# Nanobody designs against a putative NUDIX family NTP pyrophosphohydrolase from Beutenbergiaceae

Target sequence: MATVRSAALAVVRLREAGPEVLLGHMGGPLWTRRERSWSIPKGLYGDDEDPASAARRELAEETGYVWPQDRVLTDLGDFRVTSGKVARVYLGVERDPVPWAEADFVSNTFELEWPPRSGRVQSYPEIDRVEFCRFDRARDVLVAGQVPVVDAIEAALRG

Starting nanobody, numbered sequentially rather than by an antibody scheme: QVQLVETGGGSVQAGDSLTLSCAASERIASFYAMGWYRQVPGKEREPVAALINEGDPKNYADSVEGRFTISRDNAKNTMYLRMSSLKPEDTAVYYCAALVRTGRRTLYYYWGQGTQVTVSS

Predicted starting complex, target first:
Amino acid sequence: MATVRSAALAVVRLREAGPEVLLGHMGGPLWTRRERSWSIPKGLYGDDEDPASAARRELAEETGYVWPQDRVLTDLGDFRVTSGKVARVYLGVERDPVPWAEADFVSNTFELEWPPRSGRVQSYPEIDRVEFCRFDRARDVLVAGQVPVVDAIEAALRG
Amino acid sequence: QVQLVETGGGSVQAGDSLTLSCAASERIASFYAMGWYRQVPGKEREPVAALINEGDPKNYADSVEGRFTISRDNAKNTMYLRMSSLKPEDTAVYYCAALVRTGRRTLYYYWGQGTQVTVSS
């Protein structure tokens, strides 16, 4: 049975007070007013796209943050988000100030008939807001399957 | 194309329990969300319960909160609705729904044919 695969790029900025990871709040009416509704920018990719390329593409599409091809990415490996679904996560480290500001944030959109059966097709952002989060906050707000990624980021930063 | 098939409907008495199943023709782990709706003749189809695949959050209509539980088994490609403490007002045709990403920019709803639940006082 084929596993559903996505690729993610965790952008970490190094601050005097400690590292922070860039998270996005998932958009659309199903995520409104929900706990654990934040995600590392990520998306599905096909067999003909390498996962590091997909991670860069999804970060740019969902946030407007372009990670250059010549900048180092650390491969953190695969994380099981839920049964049958795996995310490959890459780490990109920036020193403050980062070359992208929250004012530059732009997300791609998706169309959804909402409410269901209404005939009204509406457009929603994939990510509706962003935040560089300290790791304790990231553990609190991330969708549950991504929480272990924060531990892997910390381990990689120590090494 | 996604096909959804509901089973488990039937006639029961008030206070009884039933579990509905929704089998999918595609991997439910890849769906954006799934849910249950119900319809009484002459009225609009209304939401009952929903499950979003990312993070696994669940929603329930106020009228069923505490009595119904939505769940899934990704390995069996099946979603469930466990209905307890059933009331006559729960009588309806119950529909399984799936919200599926098609292409890069669109989520589409797919619907099952429905299964009748009848609750007698």
């Amino acid at each position: 049975m084929a596993t559903v695969r996505s690729a993610a790029l965790a952008v970490v900025r190094l601050r005097e007070a400690g590292p922070e990871v860039l998270l996005g709040h998932m958009g659309g009416p199903l995520w409104t007013r929900r706990e654990r509704s934040w995600s590392i920018p990520k998306g599905l990719y096909g067999d003909d796209e390498d996962p590091a390329s997909a991670a860069r593409r999804e970060l740019a599409e969902e946030t407007g943050y372009v990670w250059p091809q010549d900048r180092v990415l650390t491969d953190l490996g695969d994380f099981r988000v839920t049964s049958g679904k795996v995310a490959r996560v890459y780490l990109g480290v920036e020193r403050d100030p980062v070359p992208w500001a929250e004012a530059d944030f732009v997300s791609n959109t998706f169309e959804l008939e909402w409410p269901p059966r209404s005939g009204r097709v509406q457009s929603y952002p994939e990510i509706d807001r962003v935040e560089f989060c300290r790791f304790d906050r990231a553990r609190d707000v991330l969708v549950a399957g991504q929480v272990p990624v924060v531990d892997a980021i910390e381990a990689a930063l120590r090494g | 194309q996604v096909q959804l098939v509901e089973t488990g409907g039937g006639s029961v008495q008030a206070g009884d329990s039933l579990t509905l199943s929704c089998a999918a023709s595609e991997r439910i782990a890849s769906f954006y969300a799934m849910g249950w709706y119900r319809q009484v003749p002459g009225k609009e189809r209304e939401p009952v319960a929903a499950l979003i695949n990312e993070g696994d959050p669940k929603n329930y209509a106020d009228s069923v909160e505490g009595r119904f539980t939505i769940s899934r088994d990704n390995a069996k490609n099946t979603m469930y609705l466990r209905m307890s403490s059933l009331k006559p007002e729960d009588t309806a045709v119950y529909y399984c729904a799936a919200l599926v990403r098609t292409g890069r920019r669109t989520l589409y709803y797919y619907w099952g044919q429905g299964t009748q639940v009848t609750v007698s006082s």

All structures and binding effects described here are computational predictions, not experimental measurements.

## The CDR3 loop

After the binder swap Arg104→Lys, predicted affinity is on a par with the parent sequence, here the starting nanobody. Neither side chain makes a lasting contact with the target at this CDR3 position, and the positive charge is conserved. Arg104 stays.

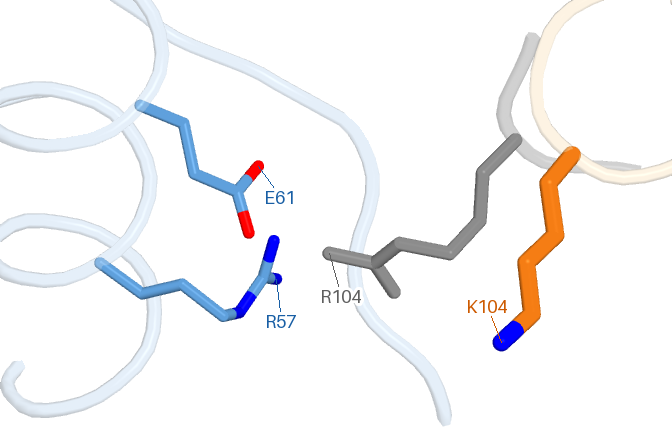
Arg104→Lys with target Arg57 and Glu61, showing the old side chain in gray, the new one in orange and target residues in blue. Throughout, dashed lines are the polar contacts of just the one model drawn; some don't hold up in repeat predictions, and the text doesn't count them.

With Tyr109→Trp in place, the binder is predicted to outbind the parent sequence. The tyrosine lies against target Leu112 and Pro116. Tryptophan keeps both contacts, reaches target Trp114 and hydrogen-bonds to the backbone of Glu113. Its larger ring probably covers this nonpolar patch more fully, and Trp109 is carried forward.

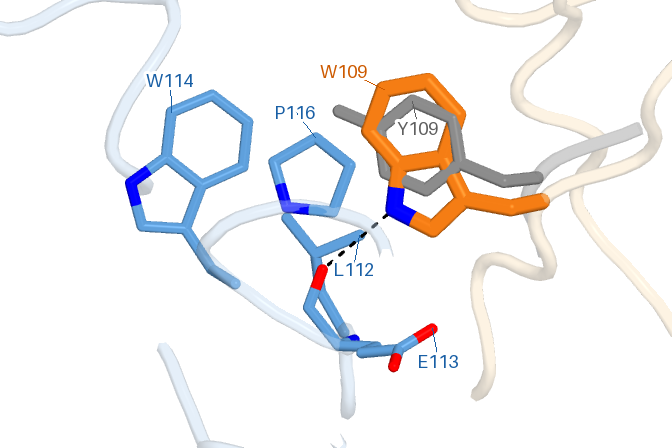
Tyr109→Trp with target Leu112, Glu113, Trp114 and Pro116.

## CDR2 and the flanking loops

Together, Ala33→Pro in CDR1 and Gly55→Phe and Asp56→Glu in CDR2 push predicted binding sharply downward. Each adds contact: Pro33 presses on target Leu30, which alanine only grazes; Phe55 meets target Val81, Thr82, Ala144 and Gly145, where glycine makes little contact; and Glu56 forms a new salt bridge with target Arg34. However, the pose shifts, and binder Arg27, Ala29 and Tyr32 lose contacts with target Ala2, Gly84 and Leu30, respectively. The added bulk may displace the binder, although no single swap can be blamed. None is kept.

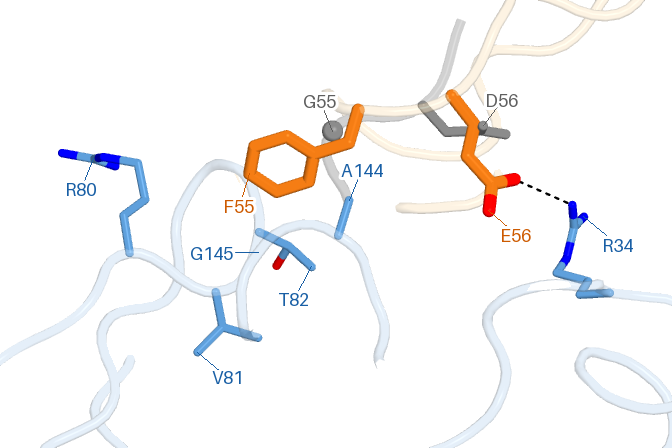
Gly55→Phe and Asp56→Glu with target Arg34, Val81, Thr82 and Ala144, the old binder overlaid on the new pose.

In this model, combining Gly55→Arg with the CDR3 swaps Thr106→Val and Leu107→Pro leaves the binder much worse at binding the target. Arg55 only brushes target Ala144, while Val106 gains packing on target Glu111. Leu107 lies against target Phe110 and Leu112 and pairs backbone to backbone with Glu111; proline, which has no amide hydrogen, keeps only the Phe110 contact. Binder Arg105 also loses its backbone bond to Glu111, and binder Glu54 its salt bridge with target Lys42. Disruption of either loop could explain the result, and the design is set aside.

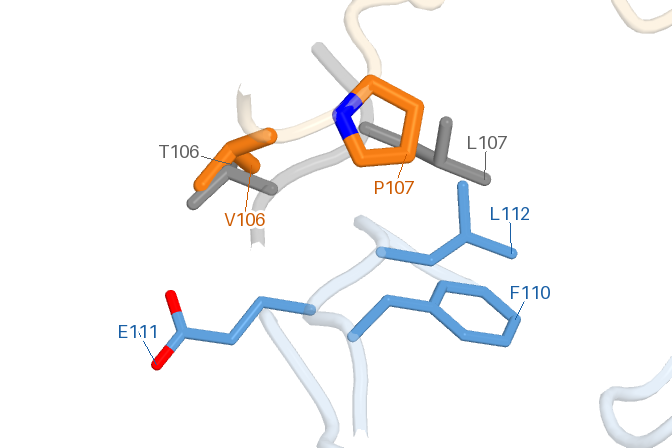
Leu107→Pro and Thr106→Val with target Phe110, Glu111 and Leu112.

Taken on its own, Pro57→Tyr in CDR2 is predicted to favor binding. Proline makes only glancing contact with target Arg34, whereas tyrosine rests against both Trp31 and Arg34 and hydrogen-bonds to the backbone of Arg36. An aromatic ring with a polar tip seems well suited to this target loop. Tyr57 joins Trp109 in the parent sequence.

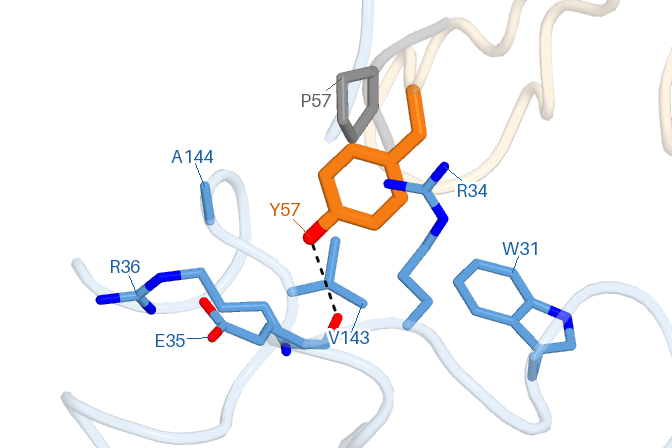
Pro57→Tyr with target Trp31, Arg34 and Arg36.

## The target strand around Glu111

With Leu107→Asn, computed binding comes out far weaker than for the parent sequence. Asparagine adds hydrogen bonds to the backbone of target Glu111 and Glu113 and still touches Leu112, but gives up Phe110. Binder Trp109 also loses its packing on target Leu112 and Trp114, and binder Tyr32 its hydrogen bond to target Trp31. A short polar side chain probably covers this nonpolar face too poorly for the extra bonds to compensate. Leu107 stays.

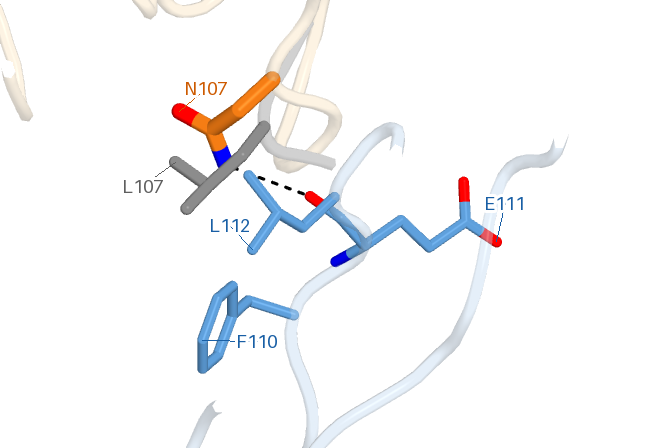
Leu107→Asn with target Phe110, Glu111 and Leu112.

After Arg105→His, the binder is expected to have about the same affinity as the parent sequence. Both residues hold target Glu111 through a hydrogen bond between backbones, which needs no particular side chain. The swap is not adopted.

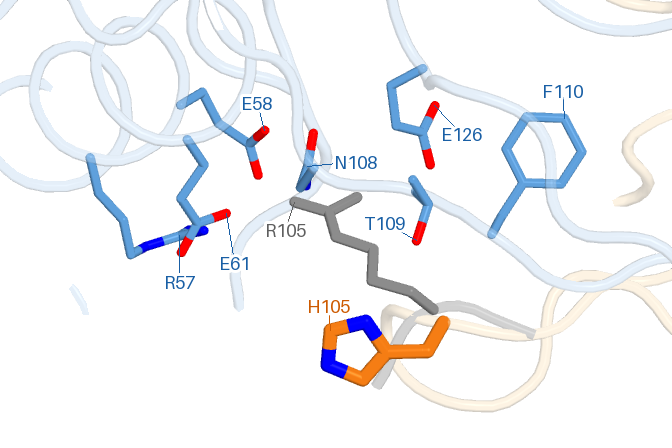
Arg105→His with target Glu58, Glu61, Asn108 and Phe110.

## The CDR2 turn

With Gly55→Lys in place, the modelled binder falls far short of the parent sequence. Glycine only skims target Thr82 and Val143. Lysine lies along Trp31 and Val143 and hydrogen-bonds to Ser37 and the backbone of Glu35, but its neighbors pay for this. Binder Glu54 loses its bond to target Gln146, and binder Tyr57 loses both its Trp31 packing and its bond to Arg36. This isolated swap suggests that the turn has little room for a large side chain, in line with the phenylalanine and arginine designs. Gly55 stays.

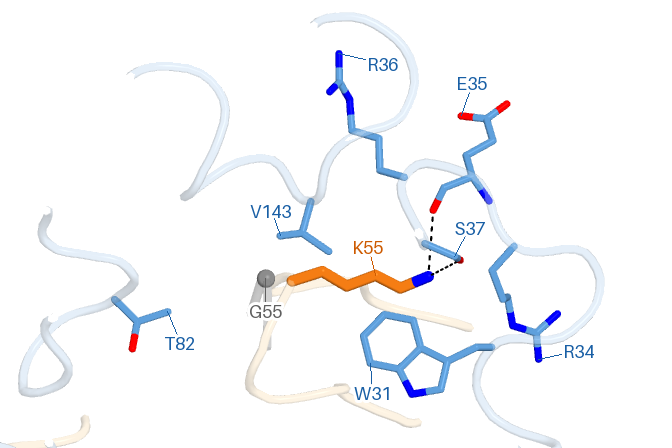
Gly55→Lys with target Trp31, Glu35, Ser37 and Val143.

## The CDR3 backbone

Arg105→Gly moves predicted binding essentially nowhere. The backbone bond to target Glu111 survives even with the side chain gone, which suggests that this position contributes mainly through its main chain. The parent sequence is unchanged.

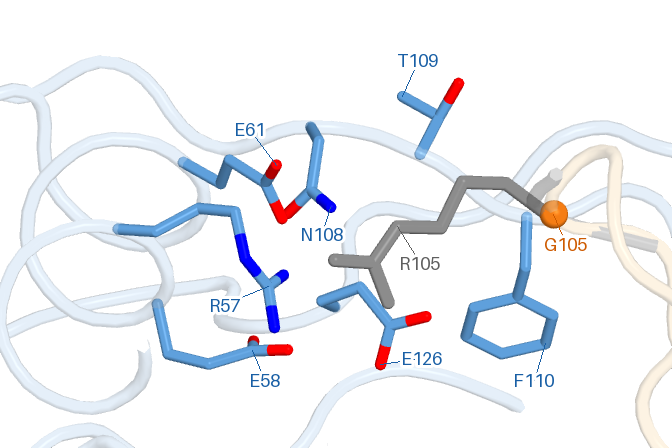
Arg105→Gly with target Glu58, Glu61, Asn108 and Phe110.

## The target loop from Leu30 to Arg34

In this model, Ile52→Val in CDR2 leaves the binder no better or worse at binding the target. Valine is one carbon smaller but sits against target Leu30 and Trp31 as isoleucine does, so either branched nonpolar residue seems adequate. Ile52 is retained.

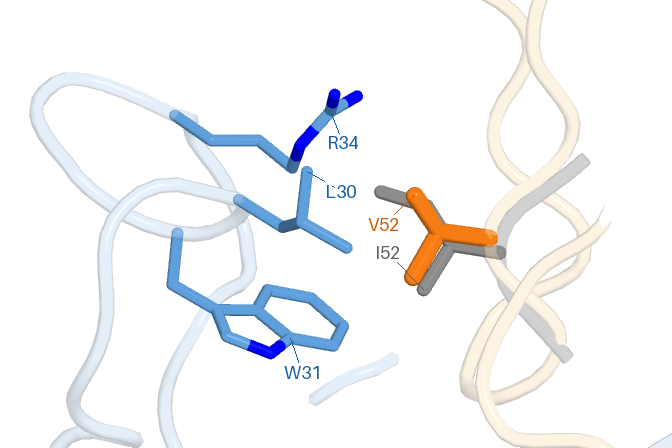
Ile52→Val with target Leu30, Trp31 and Arg34.

By itself, Asn59→Glu in CDR2 is predicted to be binding-neutral. A hydrogen bond to target Arg34 becomes a salt bridge with some added packing. The charge pair may offer little net benefit because charged groups must shed water to meet. Asn59 stays.

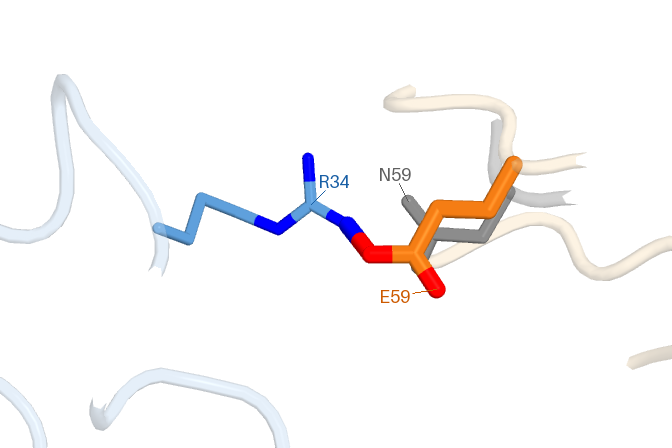
Asn59→Glu with target Arg34.

## CDR1, CDR3 and the patch around Leu112

With Ser30→Leu, Thr106→Val and Leu107→Arg, predicted binding comes out about equal to the parent sequence. In CDR1, leucine touches target Val4 as serine does, and in CDR3, Val106 again gains packing on target Glu111. Arg107 preserves leucine's contacts while adding a backbone bond to target Glu113 and a salt bridge with Glu126. Unlike asparagine or proline, it covers both Phe110 and Leu112, presumably with its long aliphatic stem. Meanwhile, binder Tyr32 lets go of target Leu30 and Trp31, and binder Tyr37 of Pro116. Gains and losses may cancel, and none of the swaps is kept.

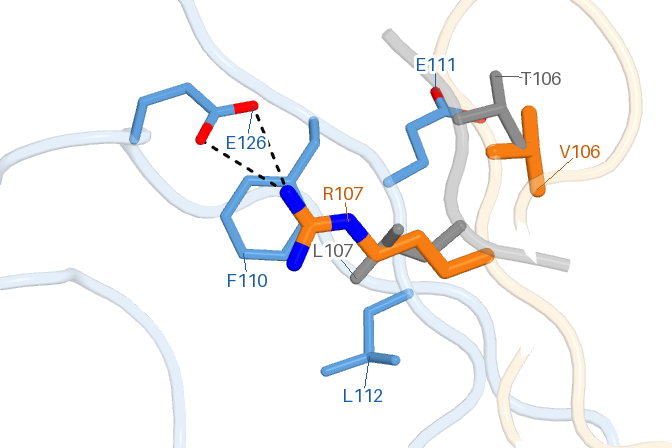
Leu107→Arg and Thr106→Val with target Phe110, Glu111, Leu112 and Glu126.

After Leu99→Phe in CDR3, the binder shows a large predicted loss in affinity relative to the parent sequence. Phenylalanine keeps leucine's contact with target Leu112 and adds one with target Leu30. The contacts do not explain the loss, though the rigid ring may fit the space poorly. Leu99 stays.

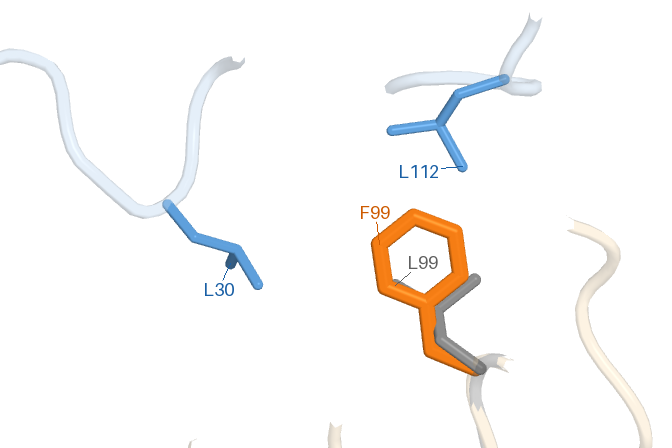
Leu99→Phe with target Leu30 and Leu112.

## Side chains across CDR2 and CDR3

With Gly55→His, Tyr57→Phe and Trp109→Tyr in place, the binder is predicted to underperform the parent sequence by a wide margin. His55 gains packing on target Trp31 and Arg36, while Phe57, lacking the hydroxyl, loses Trp31 and the bond to Arg36 and keeps only Arg34. Tyr109 retains the bond to the target Glu113 backbone but no longer reaches Trp114. Binder Glu54 also loses its contacts with target Met26 and Gln146. All three swaps could contribute, and all are discarded.

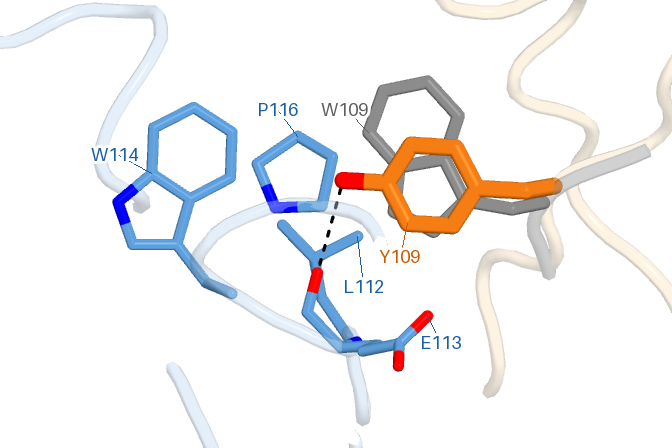
Trp109→Tyr with target Leu112, Glu113, Trp114 and Pro116.

Together, Asn53→Ile, Gly103→Thr and Arg105→Ser push predicted binding upward. Their own contacts are unchanged: CDR2 position 53 keeps its backbone bond to target Thr82, position 103 has no stable partner, and position 105 keeps its backbone bond to target Glu111. However, binder Arg104 now forms salt bridges with Glu58 and Glu61 on a target helix, despite lying near the like-charged target Arg57, while binder Glu54 loses contact with target Met26. The swaps may settle CDR3 so that Arg104 reaches these acids, but none can be credited individually. All three are carried forward.

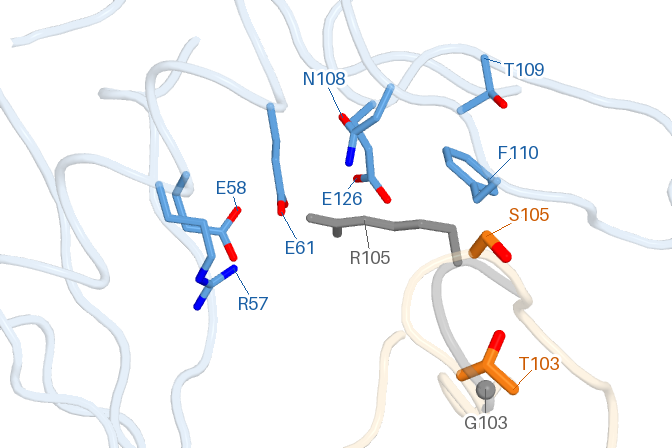
Arg105→Ser and Gly103→Thr with target Arg57, Glu58, Glu61 and Phe110.

## The resulting interface

The best design overall carries Asn53→Ile, Pro57→Tyr, Gly103→Thr, Arg105→Ser and Tyr109→Trp. It is predicted to bind far better than the starting nanobody, with a confidently modelled interface.

Final sequence: QVQLVETGGGSVQAGDSLTLSCAASERIASFYAMGWYRQVPGKEREPVAALIIEGDYKNYADSVEGRFTISRDNAKNTMYLRMSSLKPEDTAVYYCAALVRTTRSTLYWYWGQGTQVTVSS

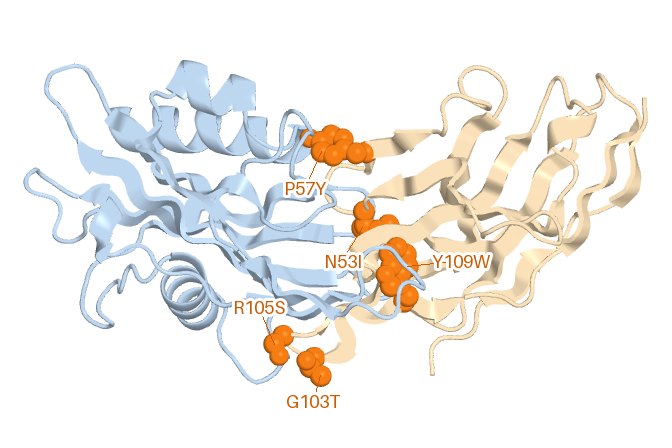
The final complex, with the target in pale blue, the binder in pale orange and side chains that differ from the start as orange spheres.

Along the target stretch from Phe110 to Pro116, the predictions favor nonpolar cover and backbone pairing. This means tryptophan at binder position 109, leucine rather than phenylalanine at 99, and a side chain at 107 that spans target Phe110 and Leu112, as leucine does and arginine can. Positions 105 and 107 pair with the target Glu111 backbone, and the side chain at 105 can vary. Binder Arg101 and Arg104 supply positive charge to target Glu126 and to Glu58 and Glu61, respectively.

Against the target loop from Leu30 to Arg36, the predictions favor tyrosine at binder position 57, and accept isoleucine or valine at 52 and asparagine or glutamate at 59. Binder Glu54, never itself swapped, pairs with target Lys42 and Lys85 and appears best served by glycine beside it at 55.

The predictions argue against large side chains at binder position 55, phenylalanine at 99, and asparagine or probably proline at 107. Above all, they caution against gaining contacts at one residue at the expense of those its neighbors already make.